The target is large ribosomal subunit protein uL11 from Escherichia coli.

Target sequence: AKKVQAYVKLQVAAGMANPSPPVGPALGQQGVNIMEFCKAFNAKTDSIEKGLPIPVVITVYADRSFTFVTKTPPAAVLLKKAAGIKSGSGKPNKDKVGKISRAQLQEIAQTKAADMTGADIEAMTRSIEGTARSMGLVVED

Starting minibinder sequence: PKFEARKFRSFEEMYDEIIRGYPKFRRISRREILRDIRMLRRWYPRLSDKDFLKNVYDFLENQ

Computed backbone of the complex, before any changes:
């Protein structure tokens, strides 16, 4: 494997990577082609809601080439967005803060599955349902 | 893109080389290209001038 020189950790808006700070300076310090990254990131995130902040870890190699891995937001963040709430419940068993449908849970599961090799969508949907209940969301059919 | 593996004496010399080699960038004003070169040099402090100019080319190409 190529020798790793550095890791660059950023959050970049989906489909909207450009050379402005912090992307340009962070990559330039490592000698990485800024525009090459921006084009590759925007292509990889083309299917994601434009502007959504995407965590990315960029691996820089000694020859100044790079790879990167994008991650989806945590399930809790996606659930808050889908349910239209700002925060979860402090007492999820007693104080319900919103509702979410099973279709929404499956959609979130499919989104999260893109981060994982060999994902079982049904198992992920059940895990995300558990997270929703722990936040105080009522799961509707 | 191809650039000479040498040390340039100024950003104006870099501009002249870019325009000489790639006339399509005449659509962008000299002032704007020089501004971009200065900005990009601060982000790429350790690249050789040849490697730096390759990155300037890619930046200009994607505007």
């Amino acid at each position: 494997a190529k020798k790793v020189q550095a890791y660059v950790k950023l959050q970049v808006a989906a489909g909207m990577a450009n050379p402005s700070p912090p992307v340009g300076p962070a990559l330039g310090q490592q000698g990485v082609n800024i525009m090459e990254f921006c084009k590759a990131f925007n292509a990889k995130t083309d299917s994601i809601e434009k502007g959504l902040p995407i965590p990315v870890v960029i691996t820089v190699y000694a020859d100044r080439s790079f790879t990167f891995v994008t991650k989806t937001p945590p399930a809790a963040v996606l659930l808050k967005k889908a349910a239209g709430i700002k925060s979860g419940s402090g007492k999820p068993n007693k104080d319900k803060v919103g509702k979410i449908s099973r279709a929404q849970l499956q959609e979130i599961a499919q989104t999260k599955a893109a981060d994982m090799t060999g994902a079982d969508i049904e198992a992920m949907t059940r895990s995300i349902e558990g997270t929703a209940r722990s936040m105080g969301l009522v799961v509707e059919d | 893109p191809k650039f000479e593996a040498r040390k340039f004496r100024s950003f104006e010399e870099m501009y002249d080389e870019i325009i000489r080699g790639y006339p399509k960038f005449r659509r962008i004003s000299r002032r704007e290209i020089l501004r971009d070169i200065r900005m990009l040099r601060r982000w790429y402090p350790r690249l050789s001038d040849k490697d730096f100019l390759k990155n300037v080319y890619d930046f200009l190409e994607n505007q």

All structures and binding effects described here are computed predictions that only experiments could confirm.

## Variant 1: position 46

The first mutation changes arginine 46 to serine in a binder loop, where the arginine hydrogen-bonds to the backbone of target Gln29. The modelled interaction is about the same, so the starting design remains the parent sequence, the best so far and the basis for the next variant. The serine cannot be placed reliably, but the result suggests that the arginine's bond contributes little.

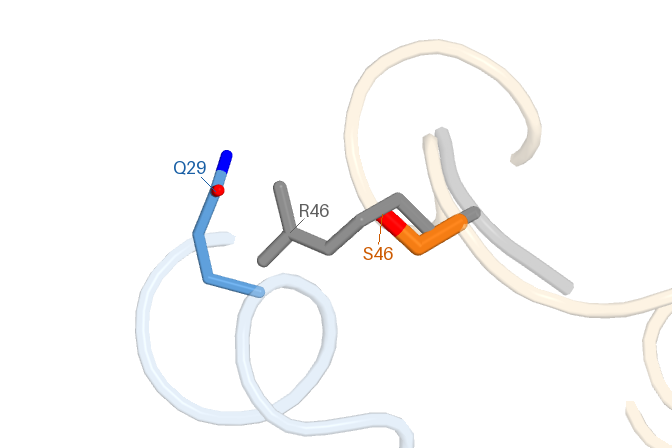
Arginine 46 to serine near target Gln29, with the old side chain gray, the new one orange and target residues blue. Dashes in these pictures mark polar contacts in a single prediction; a bond that most other predictions lack is treated as absent in the text.

## Variant 2: positions 47 and 59

This variant combines leucine 47 to phenylalanine in the loop with phenylalanine 59 to tyrosine in helix 4. Binder Leu47 rests against target Gly31 and Arg64, and binder Phe59 against target Pro19 and Met35. The calculation disfavors the pair, and both are dropped. Added bulk or polarity may fit poorly, but the pose is uncertain and neither mutation can be blamed individually.

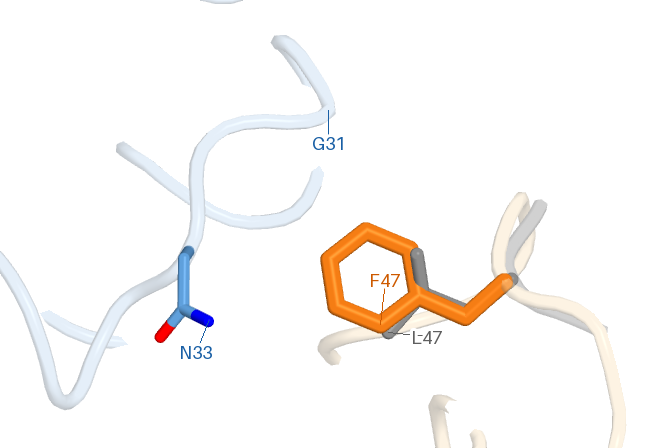
Leucine 47 to phenylalanine with target Gly31 and Asn33, the parent binder overlaid on the new pose.

## Variant 3: position 58

In helix 4, aspartate 58 to leucine replaces a residue that hydrogen-bonds to target Asn33. The modelled interaction gets weaker, and the parent sequence stays. The new geometry is unclear, but a leucine side chain cannot hydrogen-bond, so leaving the target's amide without this partner is a plausible cost.

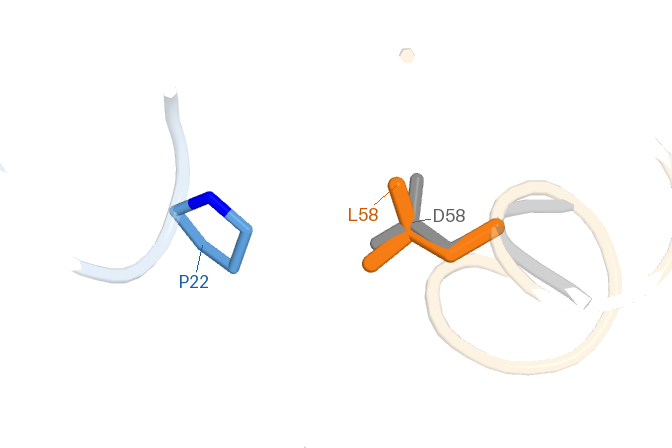
Aspartate 58 to leucine with target Pro22, the parent binder overlaid on the new pose.

## Variant 4: positions 47 and 58

Leucine 47 to aspartate alters the loop's contact with target Gly31 and Arg64, while aspartate 58 to threonine alters a partner of target Asn33. This combination is disfavored by the calculation and set aside. No dependable pose emerges. Losing the leucine's nonpolar packing could outweigh any attraction between the new aspartate and the target's arginine, though the threonine may also be responsible.

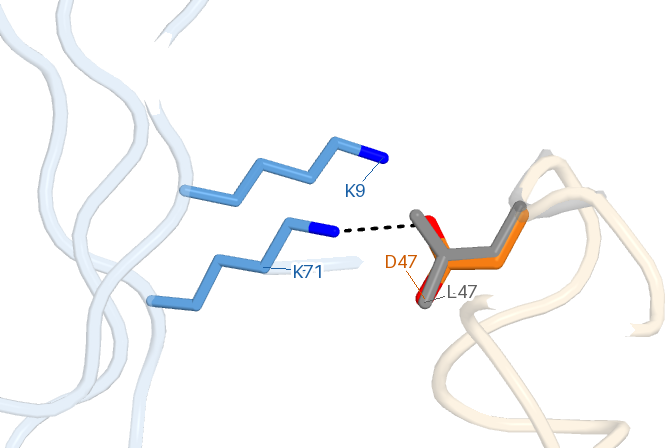
Leucine 47 to aspartate with target Lys9 and Lys71, the parent binder overlaid on the new pose.

## Variant 5: positions 58 and 62

Aspartate 58 to leucine now comes with asparagine 62 to tyrosine, also in helix 4. The original residues hydrogen-bond to target Asn33 and lean on target Met35, respectively. The result is a weaker modelled interaction, and neither mutation is kept. The contacts are uncertain, but the leucine is disfavored by itself, and the tyrosine evidently does not make up for it.

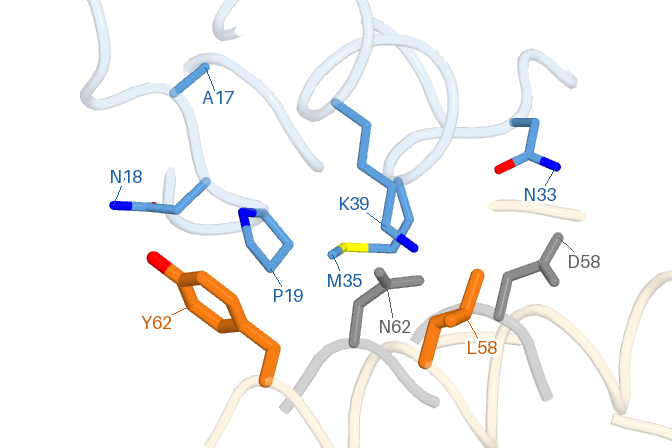
Aspartate 58 to leucine and asparagine 62 to tyrosine, with target residues including Asn33, Met35 and Lys39.

## Variant 6: position 43

Tryptophan 43 to phenylalanine puts a smaller ring in binder helix 3. The tryptophan spreads across target Pro19, Pro21, Gly24, Pro25 and Ile34, and its backbone hydrogen-bonds to that of target Gln29. The calculation disfavors the mutation, so tryptophan stays. Prolines and glycine offer a surface suited to a broad ring, and phenylalanine may lack the reach or polar group to match, although its placement is unreliable.

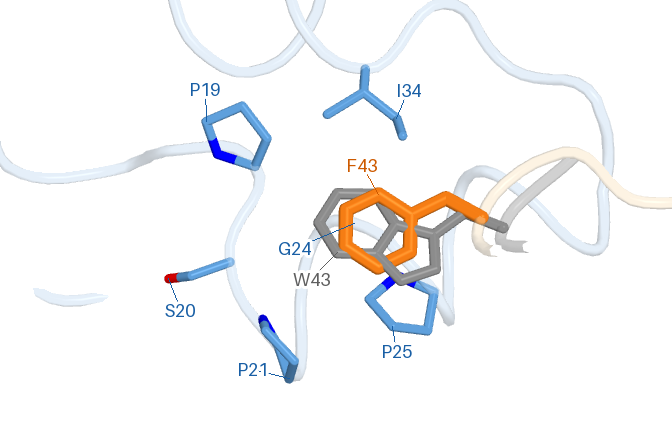
Tryptophan 43 to phenylalanine beside target Pro19, Pro21, Gly24, Pro25 and Ile34.

## Variant 7: positions 55 and 62

Helix 4 receives asparagine 55 to glutamine and asparagine 62 to tyrosine. Binder Asn55 touches and hydrogen-bonds to target Asn33, while binder Asn62 meets target Met35. The modelled interaction hardly changes, and the parent sequence is retained. Without a trustworthy pose or separate tests on this parent, two neutral mutations cannot be told from two that cancel.

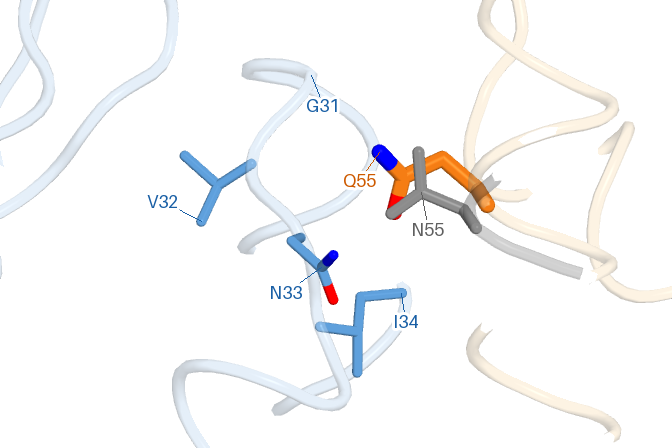
Asparagine 55 to glutamine beside target Gly31, Val32, Asn33 and Ile34.

## Variant 8: position 43

Tryptophan 43 to isoleucine swaps the ring covering the target's proline-rich patch and Ile34 for a branched aliphatic group. The modelled interaction weakens, and the mutation is discarded. Its contacts cannot be assigned with confidence, but taken with the phenylalanine result, it suggests that hydrophobicity alone is not enough here.

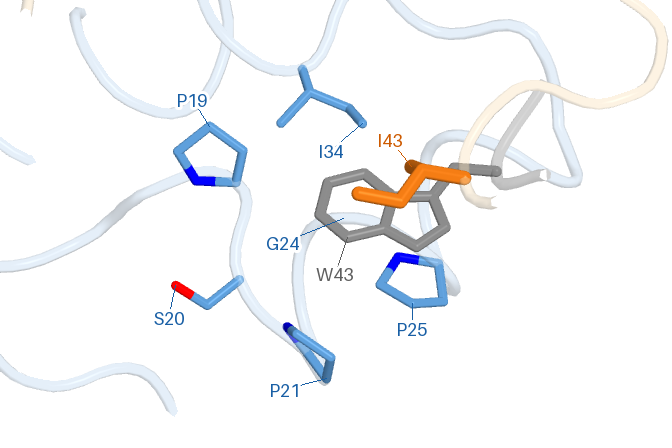
Tryptophan 43 to isoleucine beside target Pro19, Pro21, Gly24, Pro25 and Ile34.

## Variant 9: position 62

Asparagine 62 to isoleucine places a nonpolar residue where helix 4 touches target Met35. The calculation disfavors it, leaving the parent sequence in place. A methionine neighbor might seem to invite a hydrophobic partner, and the pose is too uncertain to explain why this one does not help.

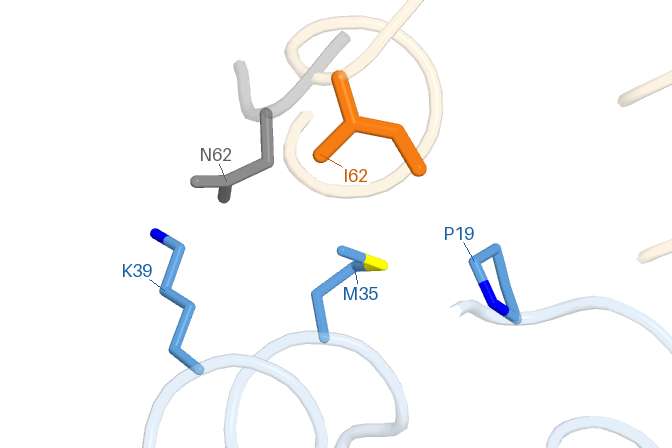
Asparagine 62 to isoleucine with target Pro19, Met35 and Lys39.

## Variant 10: positions 56 and 62

Valine 56 to phenylalanine accompanies asparagine 62 to tyrosine in helix 4. The valine has no consistent contact with the target, and the asparagine lies against target Met35. The calculation is essentially indifferent, so neither mutation carries forward.

Binder Phe56 also finds no lasting partner. Binder Tyr62 touches target Met35 and Lys39 and hydrogen-bonds to target Asn42 and the backbone of target Ala17. Contacts shift elsewhere too: binder Trp43 trades target Ile34 for Ser20, binder Tyr44 and Leu47 lose packing against target Val32 and Arg64, respectively, and binder Arg46 approaches the like-charged target Arg64. The gains may be offset by these losses.

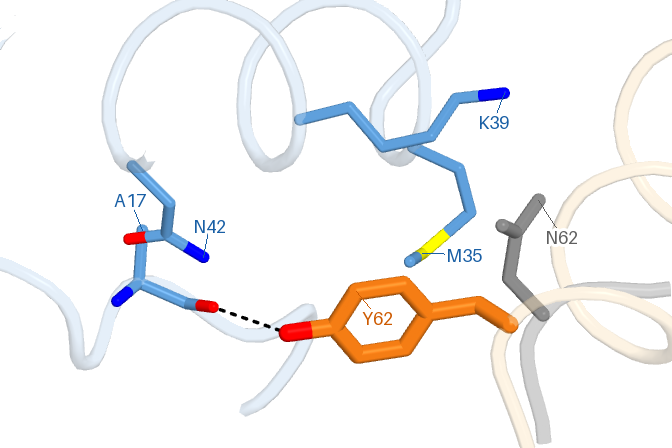
Asparagine 62 to tyrosine with target Ala17, Met35, Lys39 and Asn42.

## Variant 11: position 43

Tryptophan 43 to tyrosine changes the ring lying on target Pro19, Pro21, Gly24, Pro25 and Ile34. The modelled interaction gets slightly stronger, and this variant becomes the parent sequence.

The tyrosine keeps the backbone bond to target Gln29 and all of that packing except Pro21. Like tryptophan, and unlike phenylalanine or isoleucine, it is an aromatic with a polar group, which may suit a partly exposed patch. The contacts do not account for the small gain.

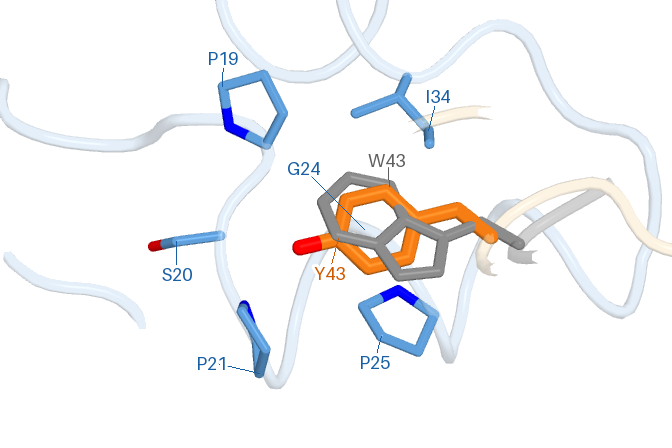
Tryptophan 43 to tyrosine beside target Pro19, Pro21, Gly24, Pro25 and Ile34.

## Variant 12: position 62

Asparagine 62 to tyrosine is made alone, in a parent sequence whose asparagine touches target Met35 and Lys39. It is disfavored by the calculation and is not adopted. No reliable pose shows why. The earlier neutral results may depend on the accompanying mutations or on having tryptophan at binder position 43.

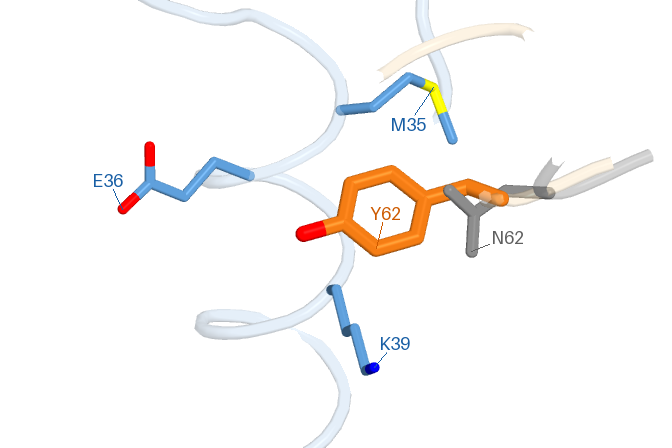
Asparagine 62 to tyrosine with target Met35, Glu36 and Lys39.

## Variant 13: positions 43 and 58

Tyrosine 43 to tryptophan is paired with aspartate 58 to serine. The tyrosine sits on target Pro19, Gly24, Pro25 and Ile34, and the aspartate hydrogen-bonds to target Asn33. The modelled interaction gets stronger, and both mutations enter the parent sequence.

Binder Trp43 regains target Pro21, and binder Ser58 keeps the bond to target Asn33, while binder Asn55 loses contact with that residue. This sequence differs from the starting design only at position 58, which points to the serine as the source of the gain. A small neutral hydroxyl may supply the hydrogen bond without the cost of drawing a charge out of water.

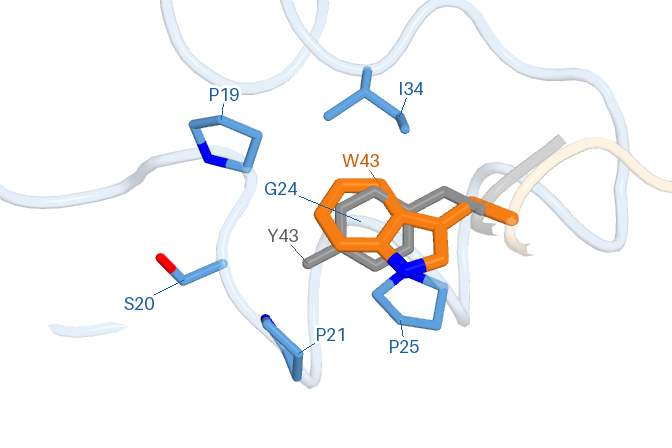
Tyrosine 43 to tryptophan beside target Pro19, Pro21, Gly24, Pro25 and Ile34.

## Variant 14: position 43

With binder Ser58 present, tryptophan 43 to tyrosine again changes the ring on the target's proline-rich patch. There is little difference in the modelled interaction, so the parent sequence keeps tryptophan.

The tyrosine contacts target Gly24, Pro25 and Ile34 but lacks the Pro19 and Pro21 packing and the backbone bond to Gln29. Binder Arg46 and Leu47 also lose their contacts with target Gln29 and Gly31, respectively. Despite these losses, the two rings appear nearly interchangeable, which supports crediting serine in the previous variant.

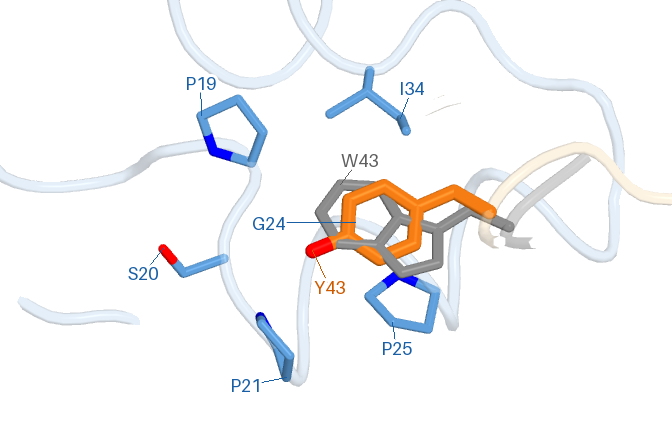
Tryptophan 43 to tyrosine with target Pro19, Pro21, Gly24, Pro25 and Ile34.

## Variant 15: position 45

Proline 45 to threonine replaces a binder loop residue that rests on target Gln29. The calculation shows no clear preference, and the parent sequence stands. The threonine only grazes target Gly28, binder Arg46 loses its bond to target Gln29, and binder Asn62 parts from target Lys39. The loop does not seem to depend on proline's rigidity.

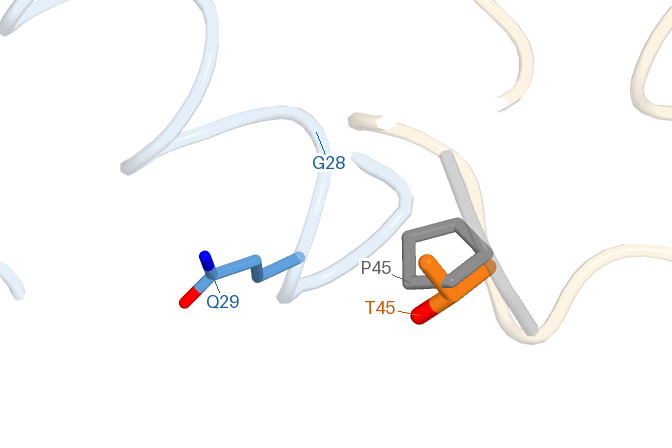
Proline 45 to threonine beside target Gly28 and Gln29.

## Variant 16: position 45

Proline 45 to tyrosine puts an aromatic ring at the same loop contact with target Gln29. The calculation favors this mutation, and it joins the parent sequence. The tyrosine also lies against target Gln29. Its flat face may cover the glutamine better than proline or threonine can, though an unchanged partner leaves that explanation tentative.

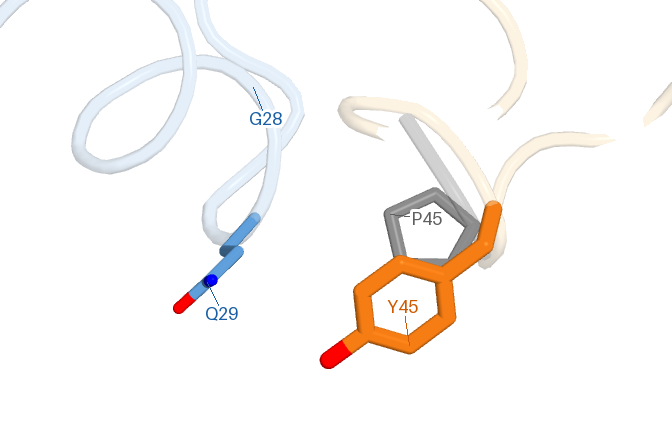
Proline 45 to tyrosine beside target Gly28 and Gln29.

## Variant 17: positions 61 and 62

Glutamate 61 to arginine and asparagine 62 to tyrosine change neighbors in helix 4. The glutamate has no persistent target partner, while the asparagine touches target Met35 and Lys39. The modelled interaction stays roughly level, and neither mutation is kept.

Binder Arg61 makes no stable contact either. Binder Tyr62 preserves the packing and adds a hydrogen bond to target Lys39, but binder Tyr45 loses its contact with target Gln29. A local gain may again be balanced by a loss elsewhere.

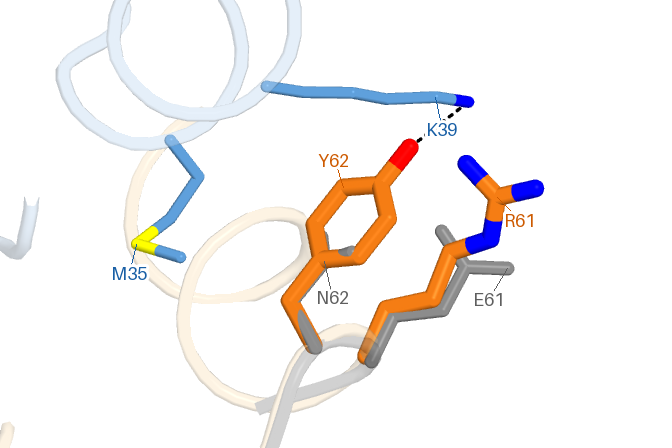
Glutamate 61 to arginine and asparagine 62 to tyrosine, with target Met35 and Lys39.

## The resulting design

The best design overall is variant 16, which carries proline 45 to tyrosine and aspartate 58 to serine. Its modelled interaction is far stronger than that of the starting design, and its interface is predicted with moderate confidence.

Final sequence: PKFEARKFRSFEEMYDEIIRGYPKFRRISRREILRDIRMLRRWYYRLSDKDFLKNVYSFLENQ

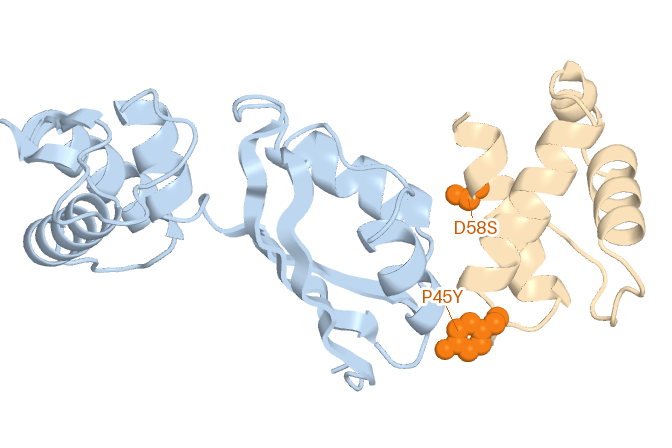
The final complex, with the target pale blue, the binder pale orange and the changed side chains, Tyr45 and Ser58, as orange spheres.

Against uL11, the predictions favor tryptophan or tyrosine at binder position 43, covering the target's proline-rich patch and Ile34. They also favor tyrosine at position 45 against target Gln29, and a small neutral hydrogen-bonding residue, serine, at position 58 facing target Asn33.

Other binder residues complete the modelled interface. Tyr44 lies on target Gly28, Gly31, Val32 and Ile34 and hydrogen-bonds to the backbones of the last two, while binder Asp51 forms a salt bridge with target Arg64; neither is tested by mutation. The binder's nonpolar Leu47 meets target Gly31 and Arg64, its Phe59 meets target Pro19 and Met35, and its Asn62 meets target Met35 and Lys39.

The predictions argue against phenylalanine or isoleucine at binder position 43, leucine at 58 and isoleucine at 62. They also support keeping Leu47 and Phe59, though these are changed only in double mutants. Tyrosine at 62 brings no predicted advantage in any variant, even when it adds hydrogen bonds, so a new contact is best judged together with what happens across the rest of the interface.